User: The target is an HTH deoR-type domain-containing protein from Bacteroidota, with this sequence: MKNKITMDYITYSEKLNYLLEMIEKEQLLSLKQASEKFDCSERTIRRMINMLREQGYQIKYSRKNMIYFIEKSKRTKFGLSSM

The starting minibinder has 64 residues: SLRRLLRRVRRQFPSLPPPLQQEVTSLLRFIGETIRDFEQRGGSREDAMRDVRGAMELIEQILN

Predicted starting complex, target first:
């Protein structure tokens, strides 16, 4: 696959930033989608998501919307408890 | 525990819509690969367990 981003010369750090941006924009539907977009294995994508979570991004999955998202704020847990 | 989660998955998987089935399958595959890699290569136990726990949490969110 050829996109505006060619994975052959993009560093791991840049791939992490692109993946984070995709999640922030609520555009990540599945690990397979990201695997195809960044031309790397689903295992690599899952490890990248774990790395972002270790950096403090609360990446979760919305069953209702069938999408990955970043949960904001630790200010309240109203959304977490009801979801 | 992983055993408890797998029982929940086995019970609920048939009723999940296909996109959710696909995602759970991907996460279970990652868990298996992570455990197998640790058993074969040793590596950091803490890193392996963190990776497995992260994937389990995502599966739990899909099942909720």
């Amino acid at each position: 696959m050829k996109n505006k981003i060619t994975m052959d010369y993009i560093t791991y750090s840049e791939k992490l930033n692109y993946l984070l941006e995709m999640i922030e924009k609520e555009q990540l539907l599945s690990l397979k989608q990201a695997s195809e977009k960044f031309d790397c294995s689903e295992r690599t994508i899952r490890r990248m998501i774990n790395m972002l979570r270790e950096q403090g991004y609360q990446i979760k999955y919305s069953r209702k919307n069938m999408i990955y998202f970043i949960e904001k704020s630790k200010r309240t847990k109203f959304g977490l408890s009801s979801m | 525990s992983l055993r408890r989660l797998l029982r929940r998955v086995r019970r609920q998987f048939p009723s999940l819509p296909p996109p959710l089935q696909q995602e759970v399958t991907s996460l279970l595959r990652f868990i298996g690969e992570t455990i197998r890699d640790f058993e074969q290569r040793g590596g950091s136990r803490e890193d392996a367990m963190r990776d497995v726990r992260g994937a389990m949490e995502l599966i739990e969110q899909i099942l909720n």

Where does it sit on the target?

Advisor: The site combines a helical face, including target Glu42, Arg43, Arg46, Asn50 and Arg53, with a strand patch formed by Lys60, Tyr61, Met66 and Tyr68. The binder meets it mainly through helices 2 and 3. All structures and binding outcomes here are computed, not measured.

User: Take the best design so far as the template for each candidate. What does S26K do?

Advisor: Predicted binding is far weaker. Binder Ser26, in helix 2, hydrogen-bonds to target Glu42, whereas the lysine candidate has no reliable pose. Lysine could pair with glutamate, but its length and charge may be unwelcome near target Arg46.

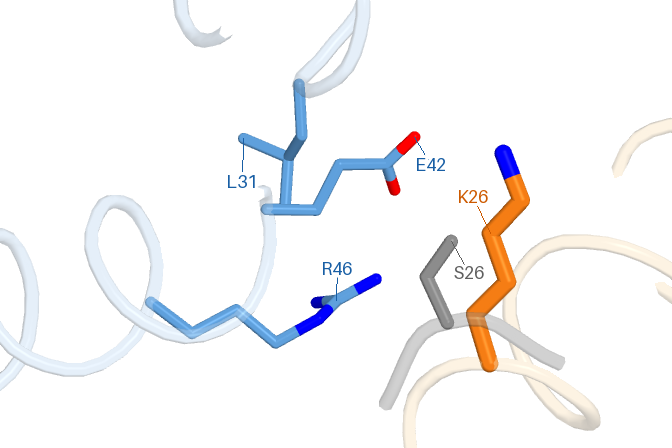
S26K, with the old side chain in gray, the new one in orange, and target Leu31, Glu42 and Arg46 in blue. Only one of the repeated predictions is pictured each time, with dashes for its possible hydrogen bonds; the text counts only contacts that most of the models share.

User: What about F30Y?

Advisor: It strengthens predicted binding and becomes the template. In helix 2, binder Phe30 rests against target Arg43 and Arg46. Tyrosine keeps the Arg46 contact and adds a hydrogen bond to target Asn50, which may account for the gain in this setting.

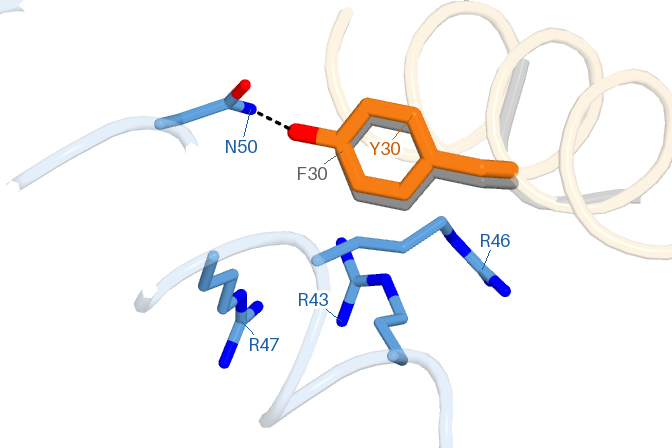
F30Y beside target Arg43, Arg46, Arg47 and Asn50.

User: And Y30R?

Advisor: Predicted binding becomes much weaker, so tyrosine stays. Its packing against target Arg46 and bond to Asn50 give way to an uncertain pose. A positive side chain is probably repelled by this arginine-rich face, where a neutral ring can lie comfortably.

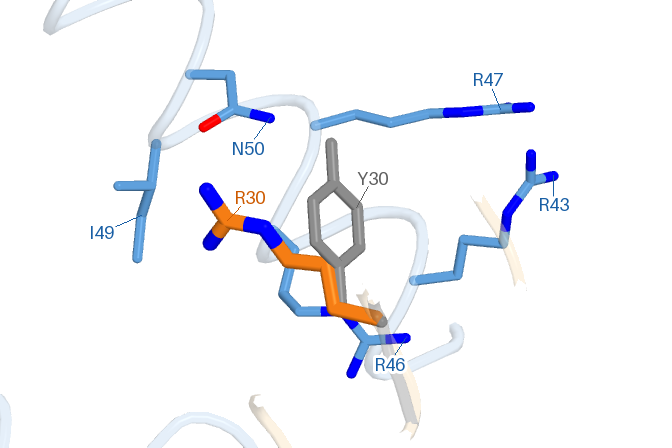
Y30R laid onto the template's pose, near target Arg43, Arg46, Arg47 and Asn50.

User: How does L20Y fare?

Advisor: This candidate has far weaker predicted binding. Binder Leu20, early in helix 2, nestles against target Tyr61 and Met66. No dependable placement emerges with tyrosine, whose rigid ring may be too bulky for that hydrophobic spot.

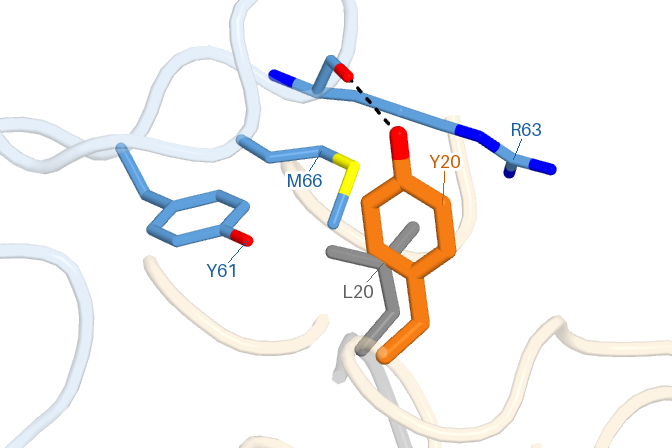
L20Y with target Tyr61, Arg63 and Met66.

User: What happens with E23W/N64W?

Advisor: Predicted binding is much weaker, and the pose is unresolved. In the template, helix 2's Glu23 lies against target Ser30 and Tyr68, hydrogen-bonding to Tyr68 and the Leu31 backbone. The binder's terminal Asn64 only grazes target Arg63. Losing the glutamate's bonds is a plausible cause, but this candidate cannot separate the two replacements.

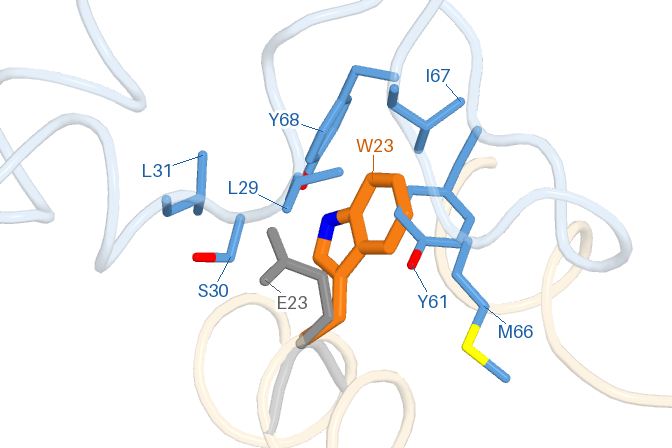
E23W laid onto the template's pose, among target Ser30, Leu31, Tyr61 and Tyr68.

User: What does L20M give?

Advisor: Weaker predicted binding, so the binder keeps Leu20. Methionine retains the contacts with target Tyr61 and Met66 and also reaches Arg63, so the contacts alone do not explain the drop. Leucine's compact, branched shape may fit better than either a flexible chain or a large ring.

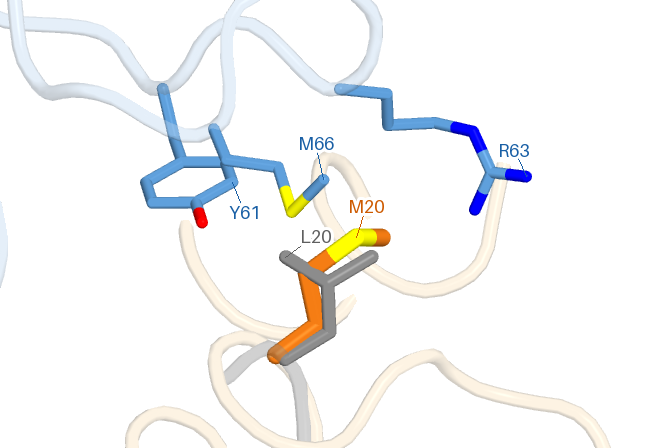
L20M against target Tyr61, Arg63 and Met66.

User: And L58I?

Advisor: Predicted binding is stronger, and the replacement joins Tyr30 in the template. Binder Leu58, in helix 3, touches target Lys60 and Tyr68; isoleucine touches both and adds Tyr61. Branching closer to the backbone may suit this strand surface. Elsewhere, binder Tyr30 gains contact with target Arg47.

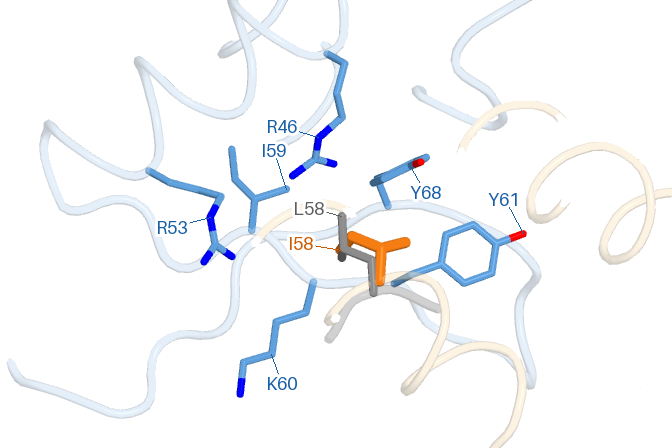
L58I with target Ile59, Lys60, Tyr61 and Tyr68.

User: What about P17M?

Advisor: Predicted binding is about the same, and the template stands. Binder Pro17, in the loop before helix 2, leans on target Met66, and methionine supplies a similar nonpolar contact.

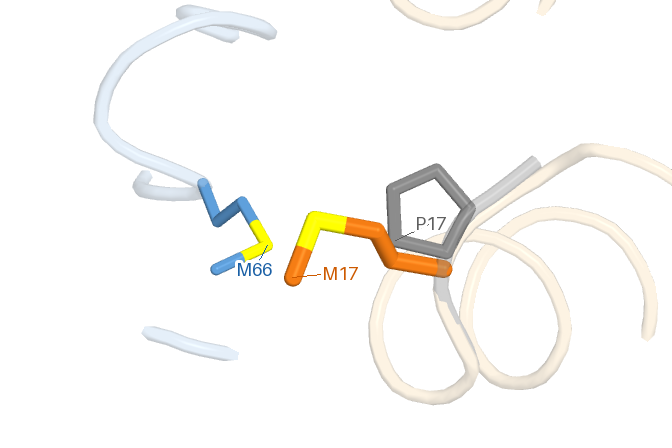
P17M next to target Met66.

User: How does Y30F compare on this template?

Advisor: There is little change in predicted binding, so Tyr30 remains. Both rings lie against target Arg43, Arg46 and Arg47, but phenylalanine lacks the bond to Asn50. Given the earlier gain from F30Y, the hydroxyl's value seems to depend on context, with the ring the steadier contributor.

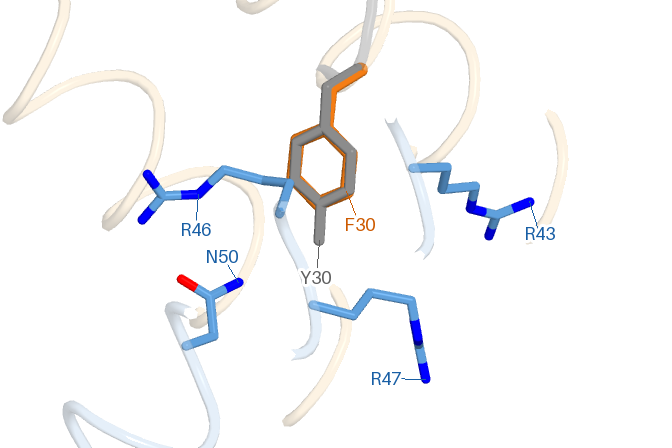
Y30F beside target Arg43, Arg46, Arg47 and Asn50.

User: What does P17M/V24A do?

Advisor: The pair makes predicted binding stronger, and both enter the template. Binder Met17 contacts target Met66 as proline does, while position 24 in helix 2 has no lasting target contact as valine or alanine. Binder Asp51 also gains a backbone hydrogen bond to target Asn50.

Since P17M alone changes little, V24A appears to matter, by itself or together with methionine. Alanine favors helices and might adjust the binder's internal packing, but that is an inference.

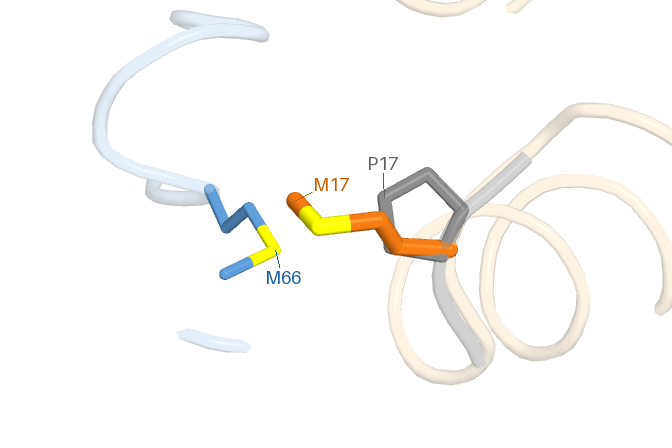
P17M with target Met66.

User: And E23D?

Advisor: Predicted binding turns far weaker. Binder Glu23 bonds to target Tyr68 and the Leu31 backbone, while the aspartate candidate cannot be placed with confidence. Aspartate keeps the charge but is one carbon shorter, suggesting that reach matters.

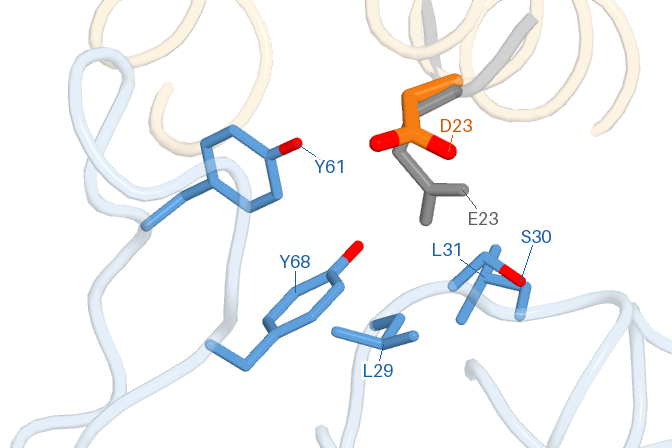
E23D laid onto the template's pose, near target Ser30, Leu31 and Tyr68.

User: What about E23A?

Advisor: It also gives much weaker predicted binding, with no trustworthy pose. Alanine cannot make the glutamate's side-chain hydrogen bonds. Together with the aspartate and tryptophan candidates, this points to a need for a precisely placed carboxylate.

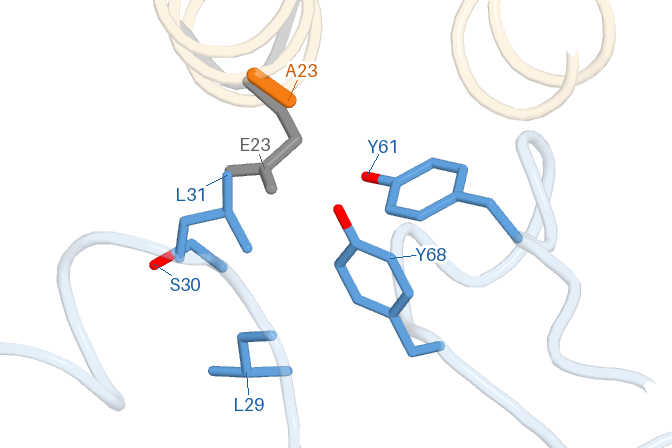
E23A laid onto the template's pose, near target Ser30, Leu31 and Tyr68.

User: How does S26A fare?

Advisor: Predicted binding holds roughly steady, and serine stays. Alanine loses the hydrogen bond to target Glu42 and only brushes that residue and Leu31. The bond therefore looks dispensable, so lysine's earlier trouble more likely reflects bulk or charge.

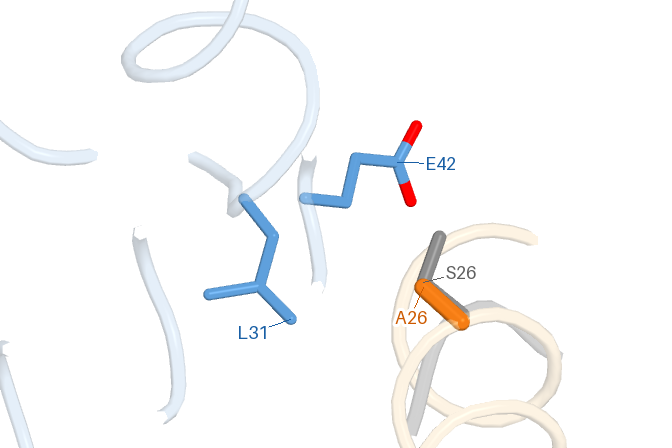
S26A beside target Leu31 and Glu42.

User: What happens with D37E?

Advisor: Predicted binding is essentially unchanged, so the template keeps Asp37. Either acid at this helix 2 position forms a salt bridge with target Arg43, whose flexible side chain probably accommodates the difference in length.

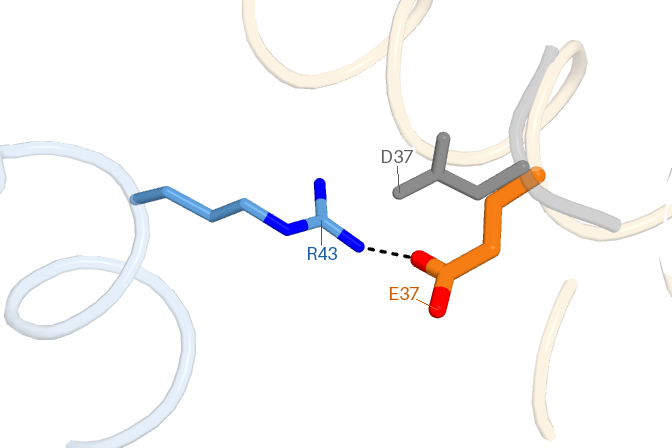
D37E with target Arg43.

User: And M17L?

Advisor: It leaves predicted binding about level, and Met17 is retained. Methionine sits against target Met66, whereas leucine hardly reaches it, suggesting that this loop contact contributes little.

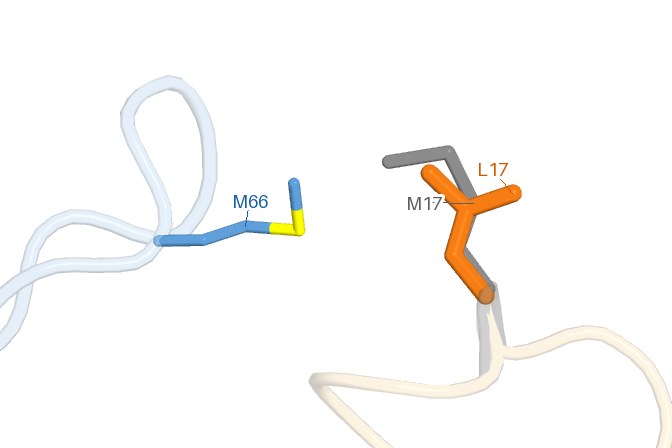
M17L next to target Met66.

User: What does E57F do?

Advisor: Predicted binding is far weaker. Binder Glu57, in helix 3, forms a salt bridge with target Arg53, and the phenylalanine candidate has no convincing pose. The lost charge pairing, the added hydrophobic bulk or both could be responsible.

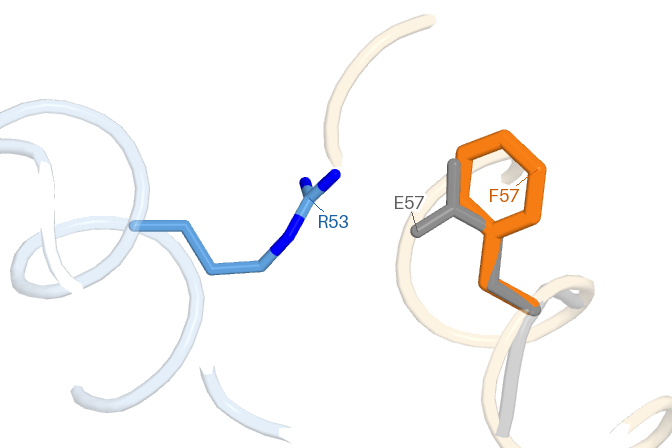
E57F laid onto the template's pose, near target Arg53.

User: Which design comes out best overall?

Advisor: The one carrying P17M/V24A/F30Y/L58I. Its predicted binding is far stronger than the starting design's, and its interface is modelled with confidence.

Its sequence is: SLRRLLRRVRRQFPSLMPPLQQEATSLLRYIGETIRDFEQRGGSREDAMRDVRGAMEIIEQILN

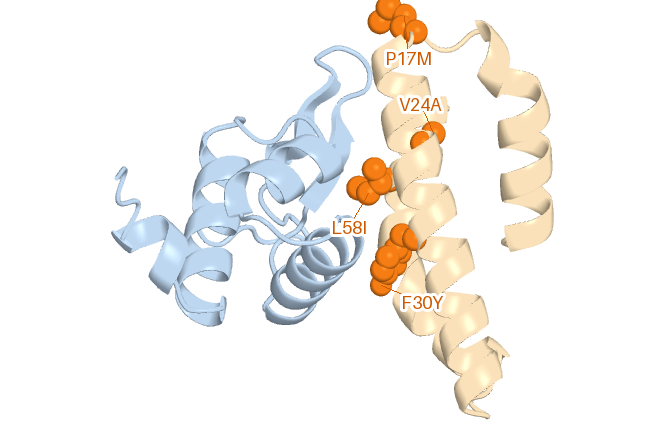
The whole final complex, with the target pale blue, the binder pale orange, and side chains that differ from the start as orange spheres.

User: What does this target want from a binder?

Advisor: Around the strand patch, the predictions favor glutamate at binder position 23, long enough to bond to target Tyr68 and the Leu31 backbone. They also favor branched hydrophobic side chains: binder Leu20 against target Tyr61 and Met66, and binder Ile58 against target Lys60, Tyr61 and Tyr68. Binder Gln61, Ile62 and Leu63 add hydrogen bonds in this region, though no candidate tests them.

On the helical face, they favor an aromatic ring at binder position 30 against the target's arginines, and binder Glu57 opposite target Arg53. Either acid serves at binder position 37, and a small residue suits position 26. Binder Ala24 is favored alongside Met17, although position 17 itself looks tolerant.

The predictions argue against shortening or removing the binder's Glu23 side chain, lysine at 26, arginine at 30, tyrosine or methionine at 20, and phenylalanine at 57.